Client: The target is the CRP-like protein Clp from Xanthomonadales: MIDIAALSAYVPVTRRRLRAGQYLYRAGQRFNALYIVHAGFLRTSLCSDDGRQQVTGFPMRGELLGVESIGSDRYSVDVVALDTCEVIELAYPAVMTACAAMNALQALLTQALATELRRDHYWMLTLGTLGAEQRVAAFLLDLSRRHRALGFCASHFLLRMSRVDIASFLGLKHETVTRALSQLAARGIIAVERREIRIVCTEKLQRQADGPQVERRAA

The starting minibinder is: MKFIVRVRDMDADNGSKYIDSMILEAEDALDAAKKYLEKKGFKDYHIEGEYLGEVTVFEYINEDLDNSADAYDKITMEDLRKLMLDVVKIN

Here is the predicted structure of the unmutated complex.
């Protein structure tokens, strides 16, 4: 996670506030900046020429935006705020100048790119090999780990994204996501109240994500 | 310990304006925020967490919301109010 105070010594930082539903940028806009999420949740998505849309992620505090467009003159995805967000705008030429002057900053940017690549590979594996309830369990566990990494409550959190957005991200129908959440709740593994998820037992949720193979081997 | 809890004006152009403040006895910043919310009569809220004295809170502003998973998509972020609290220890 990038330390904004340390970064500001080398790169001008501009804070921007976004309201829910406001776009930070759209695919096709000129690429001129990277962004760091300071507060809130966003949704990233691709849209094909024929209007198909795929949600690609839900960035939150500490995550970089725009890195997939480095080396291009235009942003490749849409980014929209899901609640009131604050982002730190970093002019891309200034970032590159700072990286040239500070090897540690270049290393941090490289590590952030590698981490995003590994995350994308993890979700490719999940989409390619797991059933619907397993994908939903894995999604909740990923959010839990990300909350923990920030020092937030890992077992009780607010979902800013819609069921339709979750379904797009996981390659499922909206009704399938709803049913999977209801089944996890009926088994007492999670509690769902309005926009909030409470993970009652992380170990049981992990077993749901892993499937019956883990339970048979543990027995 | 004593803390001052200040509520940000979410409509202001900069983060230095506040719409309320209160001095409280508390064990830490999160406890101070909880006590502020209780004292002001907030009843239906979620505290996201505390980071460097910033406490983010979401208040549900519709009382008739269904708790089922099917109702989730009918509840949008417009049904919640975001509050940002700045909490500073003052001994």
């Amino acid at each position: 996670m990038i330390d904004i105070a340390a970064l500001s010594a080398y790169v001008p930082v501009t804070r921007r506030r976004l309201r829910a539903g406001q776009y930070l940028y759209r695919a096709g806009q000129r690429f001129n900046a990277l962004y760091i999420v300071h507060a809130g949740f966003l949704r990233t998505s691709l849209c094909s020429d024929d209007g198909r849309q795929q949600v690609t992620g839900f960035p939150m505090r500490g995550e970089l935006l725009g890195v997939e467009s480095i080396g291009s003159d235009r942003y490749s995805v849409d980014v929209v705020a899901l609640d009131t967000c604050e982002v730190i705008e970093l002019a891309y030429p200034a970032v590159m100048t700072a990286c040239a002057a500070m090897n540690a900053l270049q290393a941090l940017l490289t590590q952030a790119l590698a981490t995003e690549l590994r995350r994308d590979h993890y979700w490719m594996l999940t989409l390619g090999t797991l059933g619907a309830e397993q994908r939903v369990a894995a999604f909740l566990l990923d959010l839990s780990r990300r909350h923990r990494a920030l020092g937030f409550c890992a077992s009780h959190f607010l979902l800013r994204m819609s069921r339709v957005d979750i379904a797009s991200f996981l390659g499922l129908k909206h009704e399938t996501v709803t049913r999977a959440l209801s089944q996890l709740a009926a088994r007492g593994i999670i509690a769902v109240e309005r926009r909030e998820i409470r993970i009652v037992c992380t170990e049981k949720l992990q077993r749901q994500a892993d499937g019956p193979q883990v339970e048979r081997r543990a027995a | 310990m004593k803390f001052i809890v200040r509520v940000r004006d979410m409509d202001a152009d900069n983060g230095s304006k506040y719409i309320d403040s209160m001095i409280l006895e508390a064990e830490d910043a999160l406890d101070a925020a909880k006590k502020y919310l209780e004292k002001k009569g907030f009843k239906d809220y979620h505290i996201e967490g505390e980071y460097l004295g910033e406490v983010t809170v979401f208040e549900y502003i519709n009382e008739d919301l269904d708790n089922s998973a099917d109702a989730y998509d009918k509840i949008t972020m417009e049904d919640l109010r975001k509050l940002m609290l700045d909490v500073v220890k003052i001994n």

Consultant: All structures and binding effects here are computed rather than measured, and they may be mistaken.

Client: Evaluate Y60K with N67Y against the starting binder, our reference until a step beats it.

Consultant: The pair probably underperforms the reference. Binder Y60 lies against target R194 and E196, hydrogen bonding to the latter. Lysine forms a salt bridge with E196 but brings positive charge near R194. Meanwhile, binder Y67 keeps the contact with target E193 and adds a hydrogen bond to R194. Repulsion may outweigh the gains, though neither mutation is isolated.

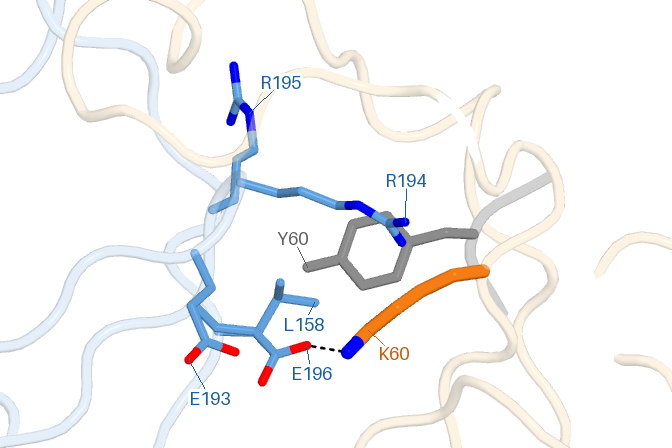
Y60K near target R194 and E196, with the old side chain gray, the new one orange and target residues blue. Throughout, dashed lines are the polar contacts of just the one model drawn; the text goes by what most predictions agree on, which may be fewer bonds.

Client: Does H46F improve binding?

Consultant: No, predicted binding is neither better nor worse. On the binder's third strand, either ring rests against target H156, F157 and E196. Phenylalanine also reaches L158, without evident benefit.

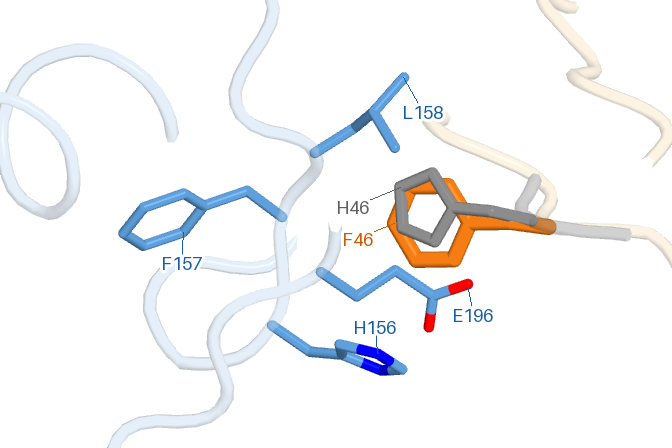
H46F beside target H156, F157, L158 and E196.

Client: Does F58P make the binder stick better?

Consultant: No, it is predicted to make binding far worse. F58, on the binder's fourth strand, contacts target D83, L158 and R160, whereas the variant has no reliable bound structure. Proline removes the aromatic ring and a backbone hydrogen bond donor, so both packing and the strand may suffer.

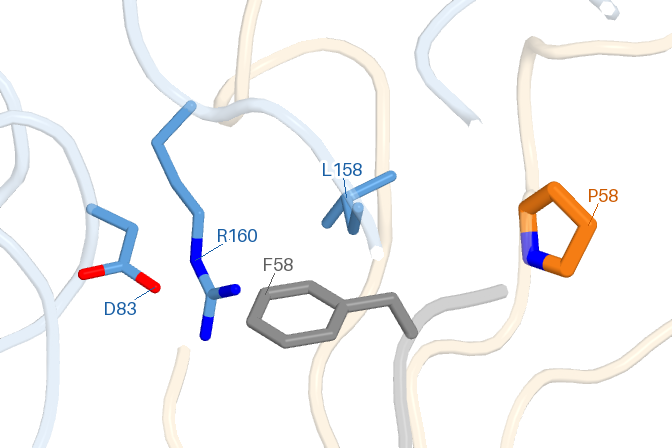
F58P overlaid on the earlier design's pose, with target D83, L158 and R160.

Client: How does N67H stack up against the reference?

Consultant: Roughly level in the predictions. This binder loop residue trades contact with target E193 for packing and a hydrogen bond with R194, apparently an even exchange.

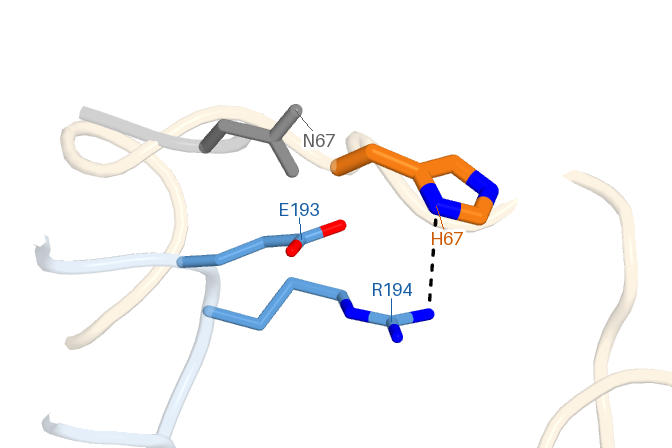
N67H near target E193 and R194.

Client: Evaluate the effect of A71S.

Consultant: It probably outperforms the reference, and takes its place. Binder A71 sits in a loop without lasting target contact. Serine adds a hydroxyl that hydrogen bonds to the backbone of target R194, plausibly anchoring the loop with little extra bulk. Binder Y51 also picks up target F152.

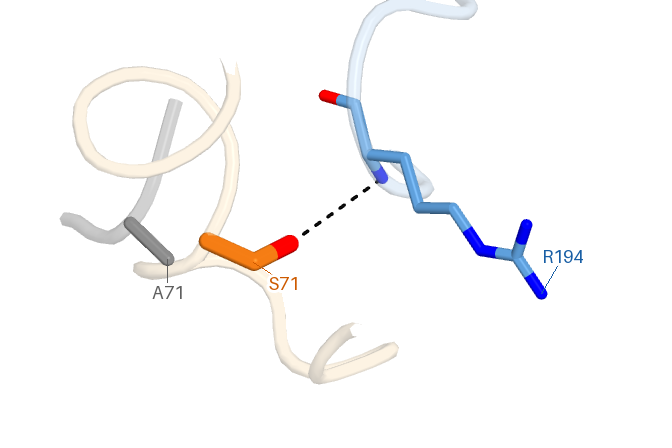
A71S next to target R194.

Client: Is D73R an improvement on that?

Consultant: No, a predicted regression. In the same binder loop, D73 makes a salt bridge with target R163 and a hydrogen bond with H174. Arginine loses both and sets its positive charge beside R163, a likely source of repulsion.

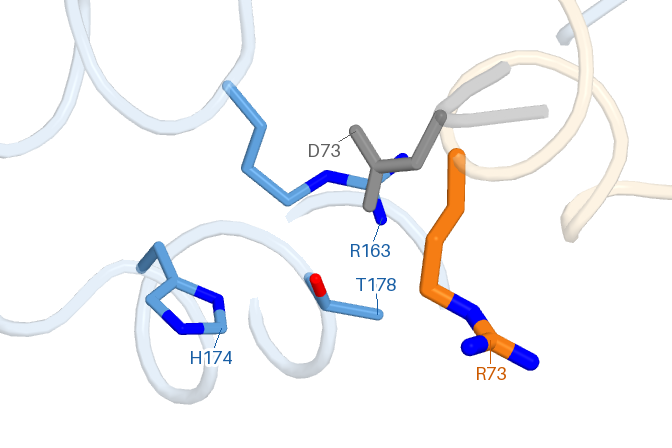
D73R with target R163, H174 and T178.

Client: Would E48Q tighten binding?

Consultant: No, it is expected to weaken it. E48, on the binder's third strand, touches target F152 and forms a salt bridge with R160. Glutamine keeps F152, reaches F157, and hydrogen bonds to H147, R160 and the L158 backbone. These extra neutral contacts seem unable to replace the charge pair.

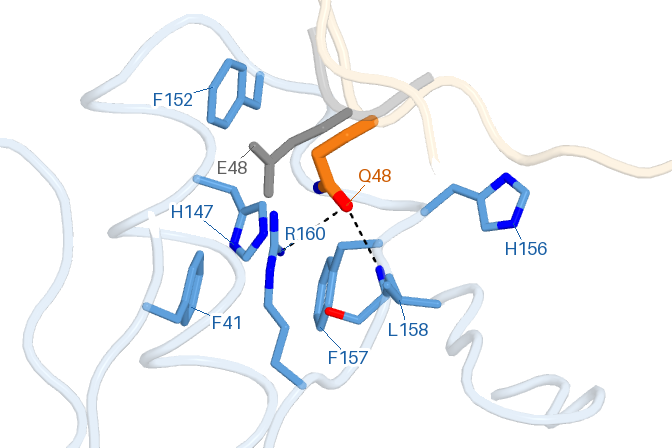
E48Q among target H147, F152, F157, L158 and R160.

Client: Where does E48N stand against the reference?

Consultant: Behind it, as modelled. The shorter asparagine hydrogen bonds to target R160 but gives up both the salt bridge and the F152 contact. This again suggests that the charge matters.

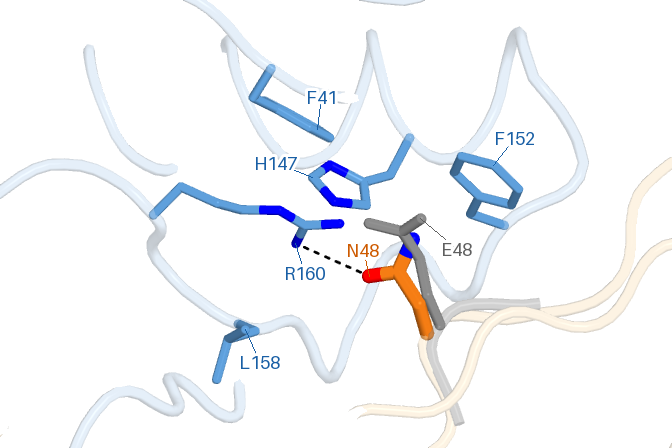
E48N near target F152 and R160.

Client: Assess D73E together with K82L.

Consultant: They probably underperform the reference. Binder E73 hydrogen bonds to target H174 and T178, but loses the R163 salt bridge despite remaining acidic. On the binder's fifth strand, leucine merely rests against target T84, surrendering lysine's salt bridge with D83 and hydrogen bond to the T84 backbone. Either mutation could be responsible.

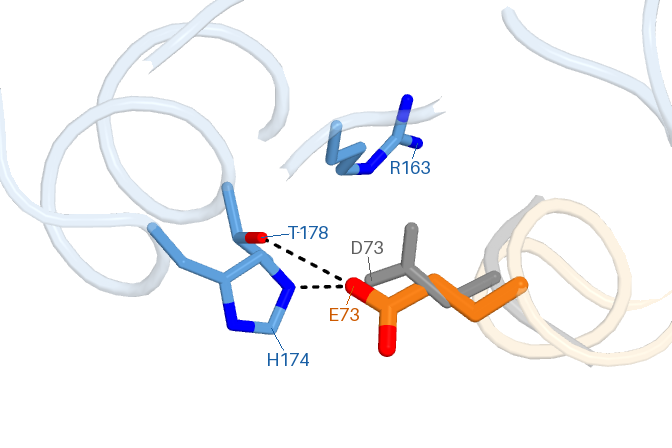
D73E beside target R163, H174 and T178.

Client: Do H46W and E48V represent an improvement?

Consultant: No, a large predicted regression, with no dependable binding pose. Tryptophan may crowd binder H46's place against target H156 and F157, while valine cannot form a salt bridge with target R160. Their separate effects are unclear.

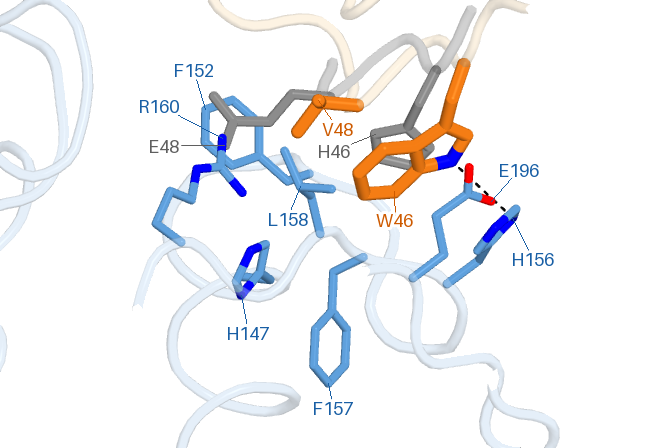
H46W and E48V with target F152, H156, F157 and R160.

Client: Do D13W and H46Q help the binder hold on?

Consultant: No, computed binding is much worse. Binder loop residue D13 loses its salt bridge with target R19, and tryptophan only grazes R17. Binder Q46 keeps target E196 and hydrogen bonds to the H156 backbone, but loses the ring's packing against H156 and F157. Both losses may contribute.

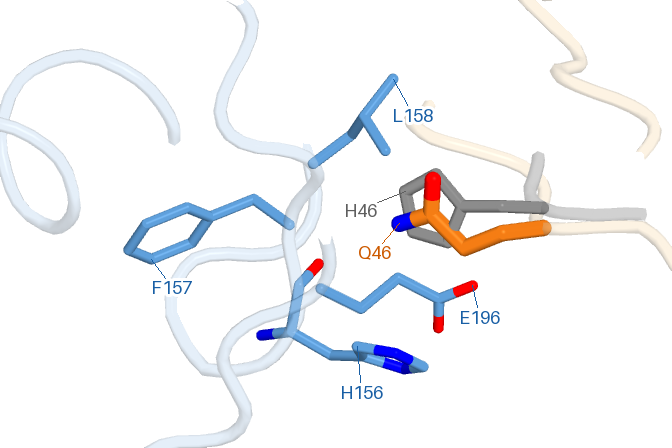
H46Q near target H156, F157 and E196.

Client: How does E50D compare?

Consultant: It is predicted to be about level. Either acid, on the binder's third strand, only brushes target L150 and F152, so shortening it probably has little to disturb.

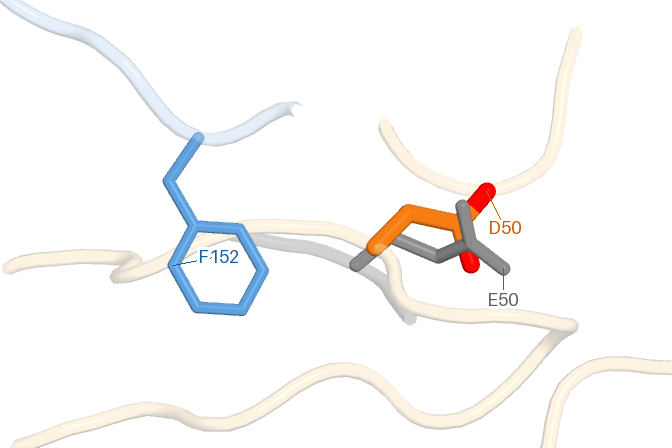
E50D near target F152.

Client: Evaluate D44E combined with E48T.

Consultant: The combination probably falls short of the reference. Binder position 44 keeps its salt bridge with target R194. Binder T48 retains target F152 and gains a backbone hydrogen bond with C153, but loses the R160 salt bridge. That loss fits the earlier steps, although D44E could also contribute.

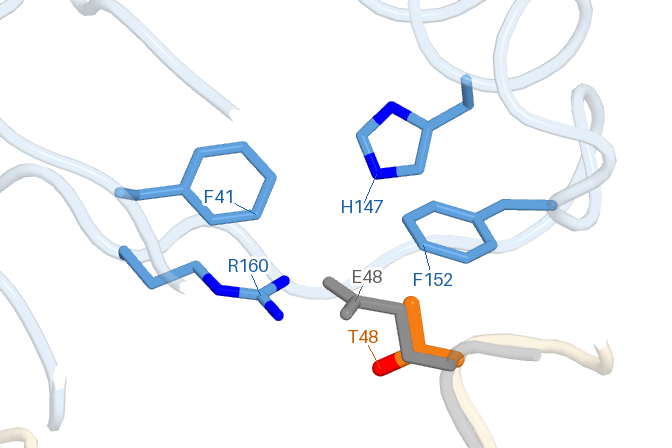
E48T with target F152 and R160.

Client: Does Y72L bring an improvement?

Consultant: No, binding is expected to stay about the same. Binder Y72 extends from its loop against target L159, R163, R194 and R195, hydrogen bonding to the M161 backbone. Leucine loses that bond and the R194 contact, but reaches V192 and adds a backbone hydrogen bond to R195. Hydrophobic bulk may be enough here.

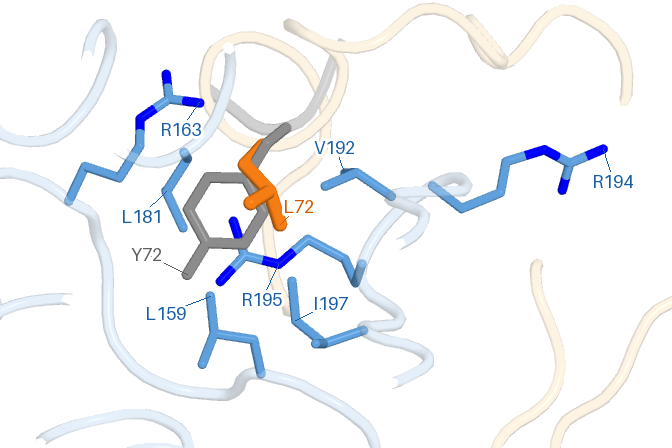
Y72L among target L159, R163, V192, R194 and R195.

Client: Does A69L strengthen binding?

Consultant: Yes, it improves predicted binding and becomes the reference. Binder A69 offers only a backbone hydrogen bond to target R163. Leucine gives that up but reaches from the loop to target S182 and V192, plausibly burying more nonpolar surface. Elsewhere, binder D11 and D13 gain hydrogen bonds to target T84 and R17.

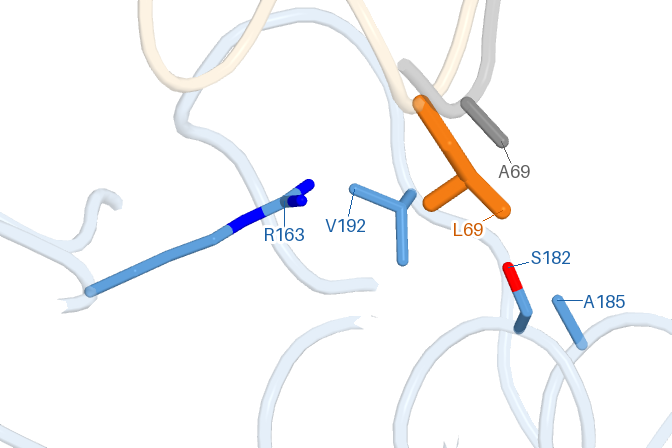
A69L beside target R163, S182 and V192.

Client: How do Y51I and L52G stack up?

Consultant: Ahead of the reference in the predictions, so both are kept. On the binder's third strand, isoleucine preserves tyrosine's contacts with target R61 and F152 and adds L150. Binder position 52 has no persistent target contact either way, though glycine may let its loop adjust, and nearby E54 gains a hydrogen bond to target H38. The credit cannot be divided.

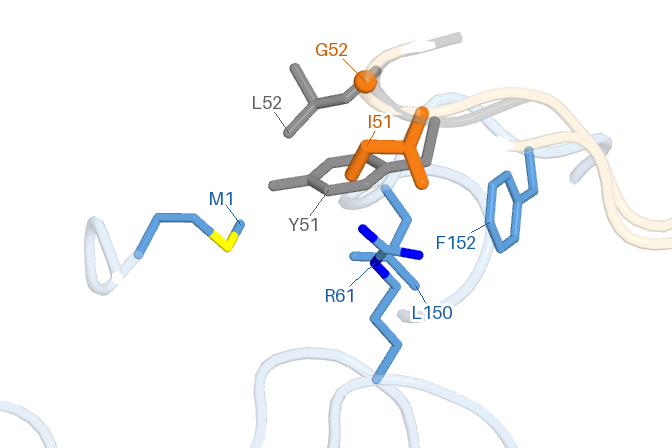
Y51I and L52G with target R61, L150 and F152.

Client: Which design is best overall?

Consultant: The one carrying Y51I, L52G, A69L and A71S, predicted to bind far better than the start, with a confidently modelled interface: MKFIVRVRDMDADNGSKYIDSMILEAEDALDAAKKYLEKKGFKDYHIEGEIGGEVTVFEYINEDLDNSLDSYDKITMEDLRKLMLDVVKIN

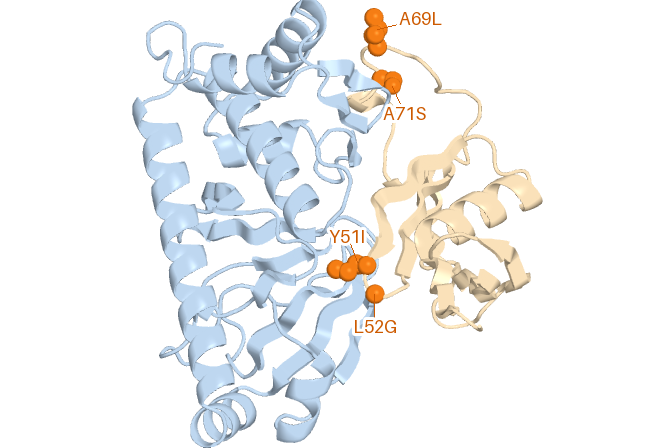
The final complex, with the target pale blue, the binder pale orange and side chains differing from the start as orange spheres.

Client: What does this target want from a binder?

Consultant: The predictions favor acids facing its arginines, especially binder E48 at target R160 and D73 at R163. Binder D13 and D44 likewise pair with target R19 and R194, and binder K82 with target D83, though none is tested alone.

They also favor nonpolar packing: binder F58 against target L158 and R160, a modest ring at binder 46 against target H156 and F157, and tyrosine or leucine at binder 72 against target L159. Binder I51, alongside G52, suits target L150 and F152. Serine at binder 71 and leucine at 69 each help, although their new contacts do not persist in the final model, leaving the reasons uncertain.

The things to avoid, by these predictions, are proline at binder 58, positive charge beside target R163 and possibly R194, and trading E48's salt bridge for neutral contacts, however numerous.